A phenylalanine lies among valines and isoleucines on the strands of an adhesin from Providencia, with charged loops nearby. That surface is the target for a 69-residue minibinder that meets it with two helices.

Target sequence: MINEINKEFENSDINKESDEDTTKKGVFFILNSSGETINSIVVSHYSGLKGKKSTQKIDRLQNLEMADSGCEFIYKVMSGSDSDYWDIDFKTPTGKIISYRKNECNIRYWDNGVVIINVIKNFKLYIKFSESGGCHS

Starting binder: NEELRRGKEKARRVVDNWRDKAIAAMKRQFKEEGNDSEKALQREIRKIRRMAEIALRYGNEQLEIAAAQ

Predicted structure:
Amino acid sequence: MINEINKEFENSDINKESDEDTTKKGVFFILNSSGETINSIVVSHYSGLKGKKSTQKIDRLQNLEMADSGCEFIYKVMSGSDSDYWDIDFKTPTGKIISYRKNECNIRYWDNGVVIINVIKNFKLYIKFSESGGCHS
Amino acid sequence: NEELRRGKEKARRVVDNWRDKAIAAMKRQFKEEGNDSEKALQREIRKIRRMAEIALRYGNEQLEIAAAQ
Repeated sequence: MINEINKEFENSDINKESDEDTTKKGVFFILNSSGETINSIVVSHYSGLKGKKSTQKIDRLQNLEMADSGCEFIYKVMSGSDSDYWDIDFKTPTGKIISYRKNECNIRYWDNGVVIINVIKNFKLYIKFSESGGCHS
Repeated sequence: NEELRRGKEKARRVVDNWRDKAIAAMKRQFKEEGNDSEKALQREIRKIRRMAEIALRYGNEQLEIAAAQ
């Protein structure tokens, strides 16, 4: 009777399975709708400040151009997961460098992981998710 | 405003091309996850189409601003 209860403590592996269930694959696409050409755009995603970066670099993106391909990345959802961070750097036509670093914008569990990184009017950002609202800079 | 119309047609083509690439990526993700649900896939595709329309609205706004100047 008594010793059977002590065996229940060995079910800790269940917590490891829930961590794997919260890891998702996403894809981001870079779009320029700023009205001007941008140069040397670099976009990175990472989950947590120490996370691996998934990075796409594009030498030149005219107004109303989008990257030829998406960039795949890994993110986490639920249960105190690491935040989603975005680093975005590019040059304007006048050669000014615009940088967004450690820009927190969290993907929600009901989003499907397709993301648009849109450089909009005045070289601000709109990071758009599929269901949740995303972020404006 | 013929130039504005042509610009919006180009913007539509850019966004449609993105939409198709994003849908292809979603189909790959469903295959990788072993998800056979066509109904679930079509729901995600509808979300991607809504994202495409919002992106087009931002591009068209810039074209309209330029045409008004």

Every structure and outcome here is computed, and no affinity has been measured. Mutations are always in the binder, and the residues they touch are the target's. Each mutant is made from, and compared with, the best design so far: the incumbent.

## Y58L

Binder Y58, on helix 2, rests against target I120 and Y126 and hydrogen bonds to H136. Can leucine do its job?

Prediction: Binding is reduced, and the starting design stays. The mutant cannot be placed reliably, but leucine plausibly lacks the reach and hydroxyl these contacts call for.

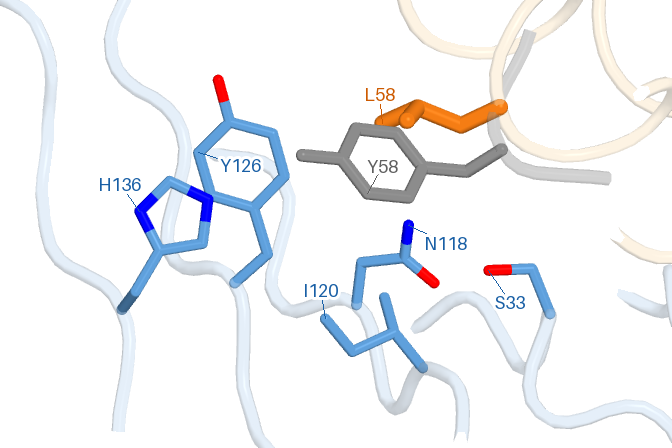
Y58L near target I120, Y126 and H136, with the old side chain gray, the new one orange and target residues blue. Throughout, dashed lines are the polar contacts of just the one model drawn; some don't hold up in repeat predictions, and the text doesn't count them.

## R50T

Also on helix 2, R50 forms a salt bridge with target E131. What does a short, neutral threonine do here?

Prediction: The mutation is harmless, though it is not adopted. T50 has no lasting contact, so the bridge seems dispensable, perhaps because binder K47 also pairs with E131.

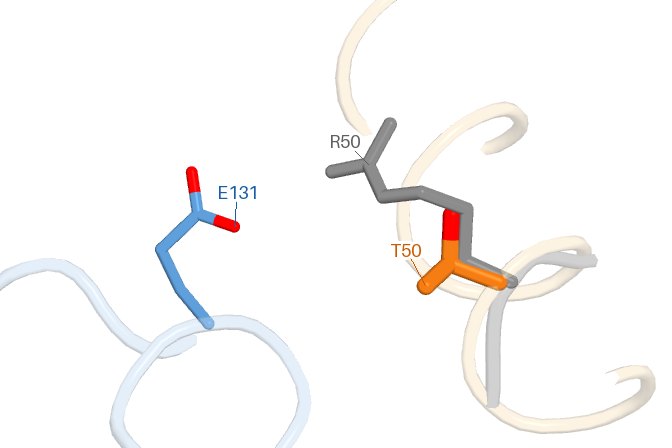
R50T beside target E131.

## V14M and E32R

On helix 1, V14 touches target L64 and E65, while E32 pairs with K25. How do a longer side chain and a reversed charge fare?

Prediction: Binding is reduced, and the binder's position becomes uncertain. Arginine may repel target K25, but either mutation could be responsible.

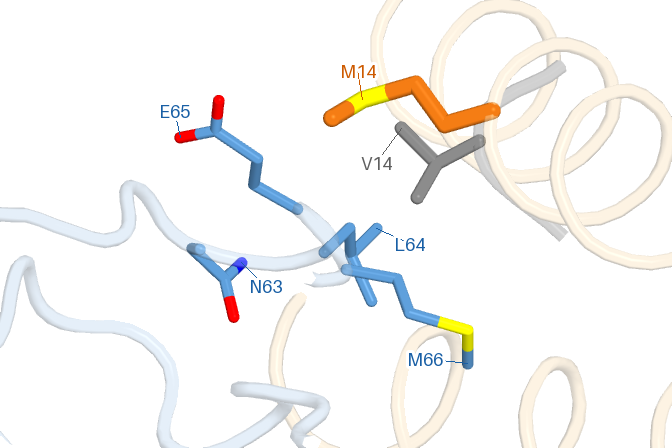
V14M near target L64, E65 and M66.

## A22Y, E44N and M51L

Binder A22 touches target F29, and E44 hydrogen bonds to N112. M51 nestles against V114, V115, I116, K128, F129 and S130. What if all three change?

Prediction: The combination is very harmful, leaving no trustworthy pose. Tyrosine might crowd target F29, or branched leucine might fit poorly where flexible methionine lay.

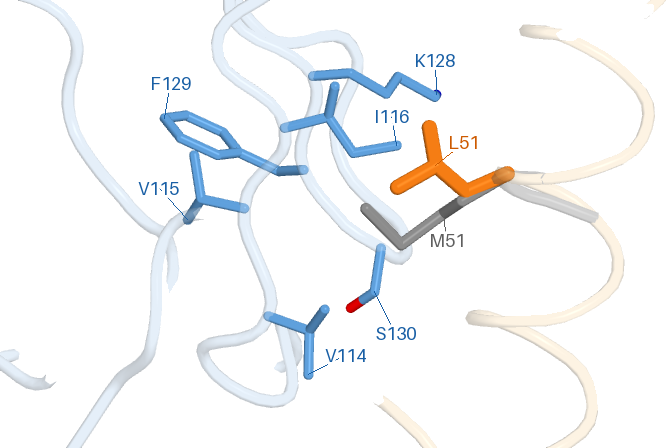
M51L, laid onto the earlier design's pose, by target V114 to I116 and K128 to S130.

## K21F and E32D

Binder K21 lies against target D68 and hydrogen bonds to its backbone, and E32 reaches K25. Do a ring and a shorter acid suit these spots?

Prediction: Binding falls sharply, with no dependable placement. Phenylalanine cannot donate lysine's hydrogen bond, and aspartate may fall short of target K25.

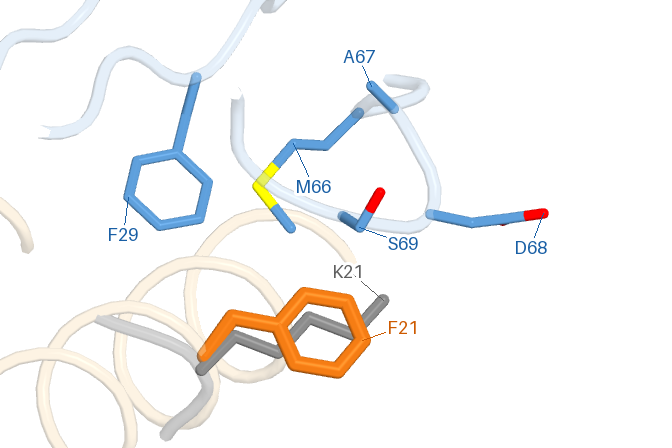
K21F near target F29, D68 and S69.

## K21Q and R50I

This mutant removes positive charges facing target D68 and E131. Can glutamine and isoleucine stand in?

Prediction: Binding is reduced and the pose is unresolved. Since threonine was tolerated at binder position 50, suspicion leans toward K21Q, though isoleucine could bring its own problems.

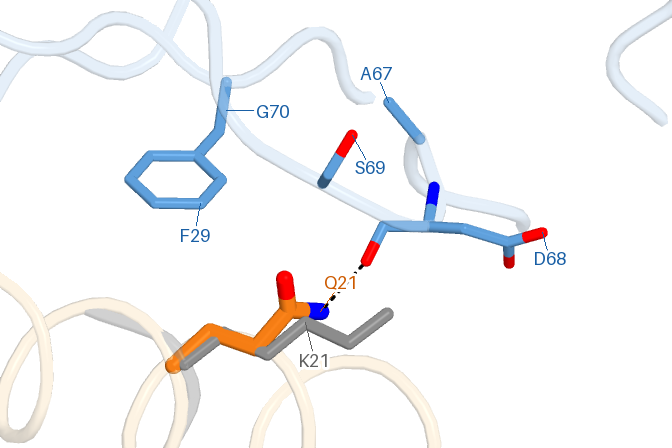
K21Q near target F29, A67 and D68.

## A11E, K21Q and Y58E

Acids replace A11, which touches target L64, and Y58, which meets I120, Y126 and H136. K21, the partner of target D68, again becomes glutamine. How does this more negative binder do?

Prediction: The mutations are harmful together, and no convincing pose emerges. Charges placed against greasy side chains are a plausible cause. The starting design remains the incumbent.

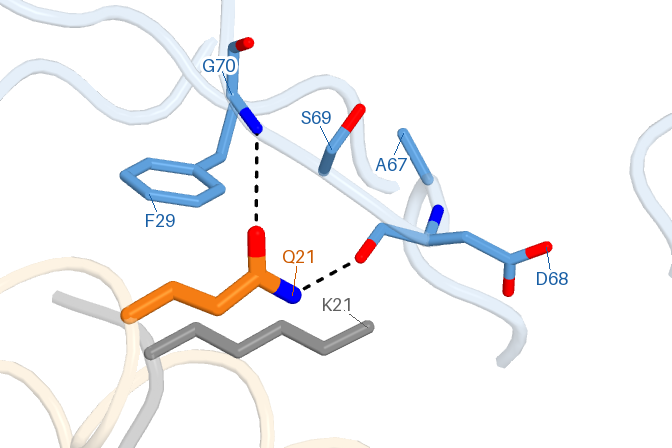
K21Q alongside target D68, S69 and G70.

## V14M and N60F

Methionine again replaces V14 beside target L64 and E65. N60, on helix 2, has no regular partner. Does added hydrophobic bulk help?

Prediction: Binding is reduced. M14 touches the same residues as valine and F60 makes no steady contact, so the contacts do not explain the loss.

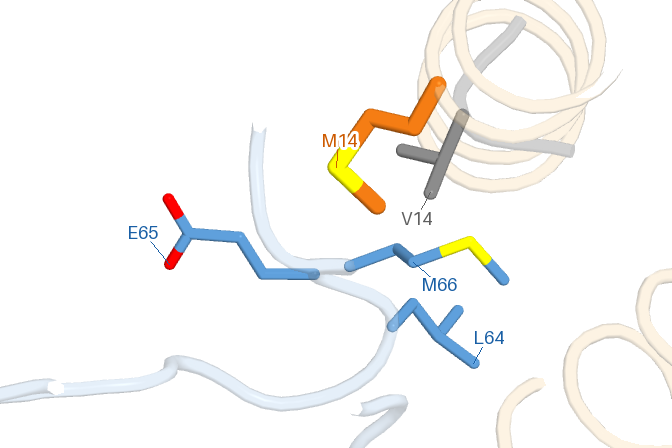
V14M against target L64, E65 and M66.

## N17R, Q29W and N60F

Binder N17, on helix 1, has no consistent partner, and neither does N60. Q29 hydrogen bonds to the backbone of target K25. What do larger side chains bring?

Prediction: Binding is greatly improved, making this the incumbent. R17 forms a salt bridge with target D68, and W29 spreads over K25, G26 and V27. Glycine has no side chain, which probably leaves room for a flat ring. Binder R28 also gains a bridge to E72, while binder Q62 slips off S34. F60 still has no partner, so R17 and W29 look the likelier contributors, though neither is tested alone.

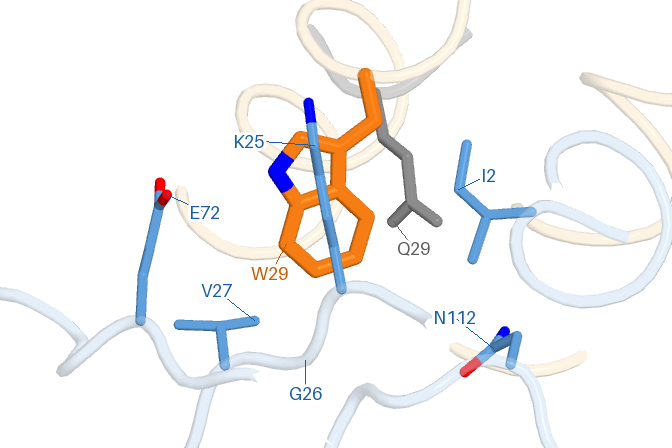
Q29W near target K25, G26, V27 and E72.

## Y58F and Q62K

Y58 meets target I120, Y126 and H136, while binder Q62 only grazes S33, S34, G35 and K121. What happens with a hydroxyl removed and a charge added?

Prediction: The pair is harmful and is dropped. F58 retains only target Y126, and K62 finds no stable partner. The lost contacts may matter, or lysine may be unwelcome near target K121.

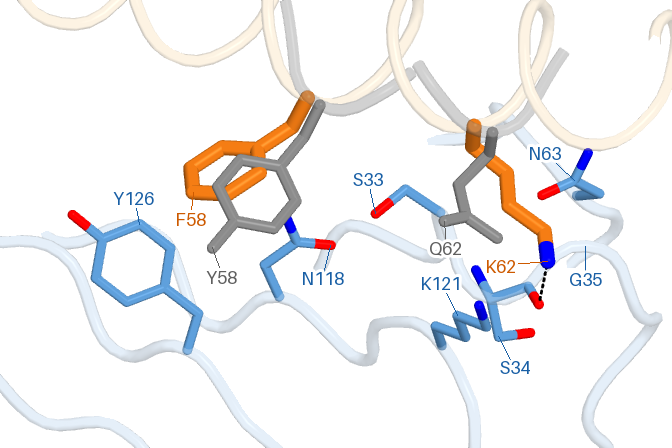
Y58F and Q62K near target S33, S34, K121 and Y126.

## M26I

M26, on helix 1, leans on target N112. How does a shorter, branched side chain compare?

Prediction: Binding is improved, and I26 is carried forward. It keeps target N112 and adds V114, which binder W29 now touches too, while binder Q62 regains S34. Compact isoleucine probably fits this hydrophobic edge more snugly.

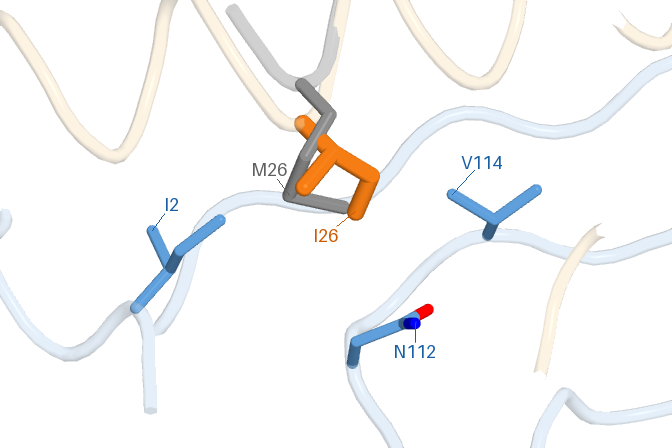
M26I beside target N112 and V114.

## K21T, W29F and E33Q

Binder K21 now touches target F29 as well as bonding to D68. W29 covers K25 to V27, G113 and V114, and E33 has no steady partner. Will this trio of replacements serve?

Prediction: Binding is greatly reduced. T21 keeps target F29 but loses the hydrogen bond. The smaller ring at binder position 29 picks up E72 but gives up G113 and V114, and Q33 stays unengaged. Either loss could matter, despite small gains in packing at binder A22 and E44.

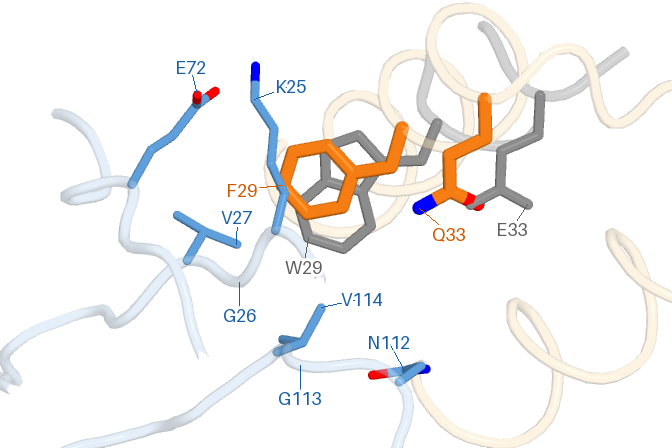
W29F and E33Q near target K25, G26, V27 and V114.

## V14M, K21Y and E33K

In the incumbent, V14 touches target M66, K21 engages F29 and D68, and E33 lacks a partner. What follows from enlarging the first two and reversing the third's charge?

Prediction: These mutations are very harmful. M14 adds target L64 and E65, Y21 trades D68 for S69, and K33 makes no lasting contact. More contact is no guarantee of a better fit, and the missing bond to D68 is again a suspect.

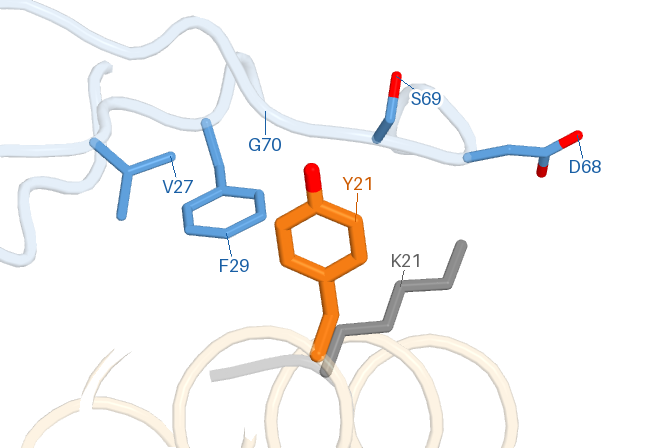
K21Y near target F29, D68 and S69.

## E44L and Q62T

On helix 2, E44 hydrogen bonds to target N112 and Q62 touches S34. Can leucine and threonine take over?

Prediction: Binding drops steeply, and the mutant has no credible pose. Leucine's side chain cannot hydrogen bond, and both branched residues may fit poorly, but their effects cannot be separated.

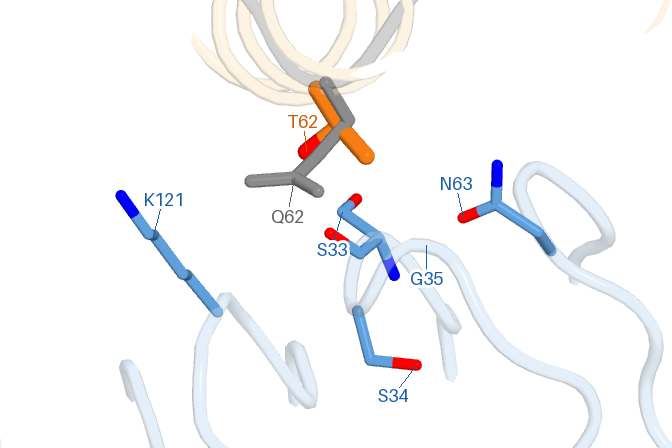
Q62T, laid onto the earlier design's pose, near target S33, S34 and K121.

## W18F and A25T

In the middle of helix 1, W18 sits against target F29, M66 and I116, and A25 just brushes V27. What if one shrinks and the other grows?

Prediction: The pair is helpful and joins the incumbent. F18 contacts target F29, V114 and I116, while T25 settles onto V27. Binder K10 gains target L64, E65 and a hydrogen bond to the N63 backbone. The helix may seat better overall, even though binder W29 loses V114, K47 loses S130 and Y58 loses its bond to H136.

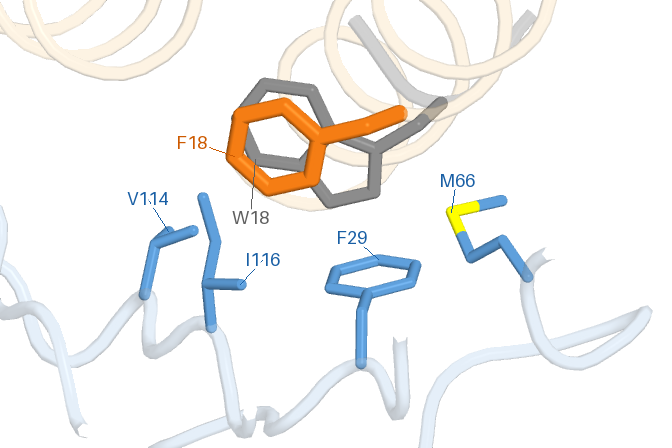
W18F among target F29, M66, V114 and I116.

## F18V, A22I and A55G

F18 covers target F29, V114 and I116, A22 touches F29, and A55 on helix 2 skims I116. Can the bulk be redistributed?

Prediction: Binding is much reduced. The binder shifts: I22 takes over the ring's partners, V18 moves to target L31 and M66, and binder K10 loses N63 and E65. G55 only grazes the target and may also loosen its helix.

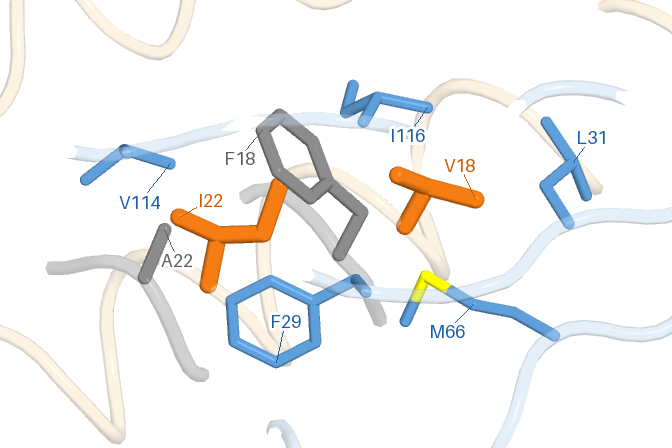
F18V and A22I near target F29, L31, M66, V114 and I116.

## A55F and G59L

A55 hardly reaches target I116, and G59, a turn further along helix 2, has no steady contact. Is there room for large hydrophobic residues?

Prediction: Binding is improved, and both mutations are kept. F55 meets target L31, I116, N118, Y126 and K128, while L59 reaches L64. Binder Q69 gains a hydrogen bond to K121, and K10 lets go of E65. Filling empty space probably helps, as may replacing a glycine within a helix.

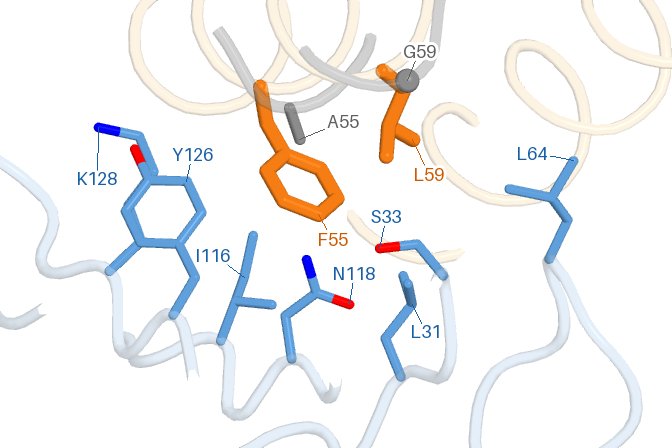
A55F and G59L near target L31, L64, I116, N118, Y126 and K128.

## W29Y and F55T

W29 now lies over target K25 to V27 and hydrogen bonds to E72, while F55 spans the patch from L31 to K128. What does shrinking both do?

Prediction: Binding is essentially unchanged, so the incumbent stays. Y29 keeps target K25, G26 and E72, and bonds to the G26 backbone. T55 touches only I116, and binder A11, K21 and E33 each lose a contact. Unless Y29 compensates, the ring at position 55 adds little.

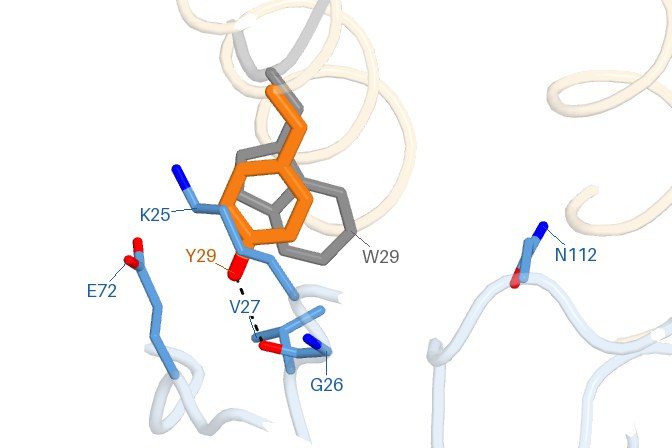
W29Y near target K25, G26, V27 and E72.

## F55L

This time F55 changes alone. Can leucine replace it against target L31, I116, N118, Y126 and K128?

Prediction: The swap is harmless but is not carried forward. L55 keeps just L31 and I116, and binder A11 loses L64. The ring seems optional, hinting that G59L supplied some of the earlier gain.

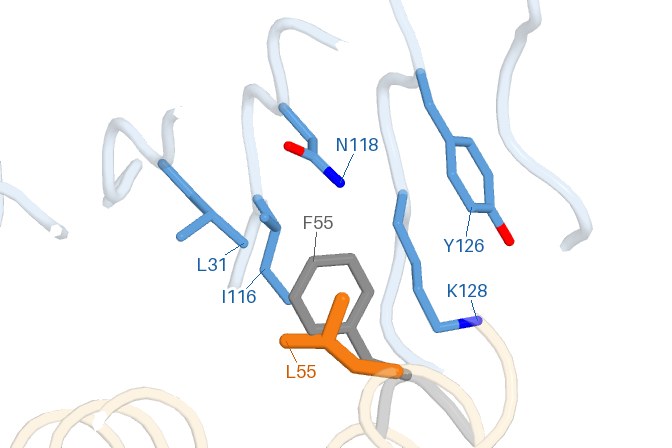
F55L near target L31, I116, N118, Y126 and K128.

## What this target wants

The best design carries N17R, W18F, A25T, M26I, Q29W, A55F, G59L and N60F. Its modelled interface is confident, and its predicted binding is far better than at the start.

Final binder: NEELRRGKEKARRVVDRFRDKAIATIKRWFKEEGNDSEKALQREIRKIRRMAEIFLRYLFEQLEIAAAQ

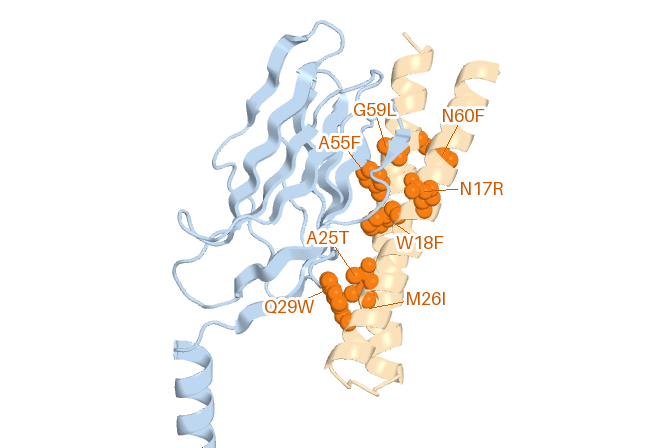
The final complex, with the target pale blue, the binder pale orange and side chains that differ from the start as orange spheres.

The predictions favor a closely fitted hydrophobic center. On helix 1, that means F18 and a small A22 against target F29, T25 on V27, I26 on V114, and tryptophan or perhaps tyrosine at position 29 over G26. On helix 2, it means M51 along the strands around target I116 and K128, Y58 by I120 and Y126, and L59 on L64. Binder position 55 accepts phenylalanine or leucine, and apparently threonine.

Around the rim, they favor complementary polar groups: binder R17 and K21 at target D68, R28 at E72, acids at 32 and 33 facing K25, and E44 at N112. The bridge from binder R50 appears optional.

Predicted binding fell in every mutant that replaced binder K21, E32, E44, Y58 or Q62, or put methionine at 14. Those are the changes to avoid first, although only Y58L was tested alone.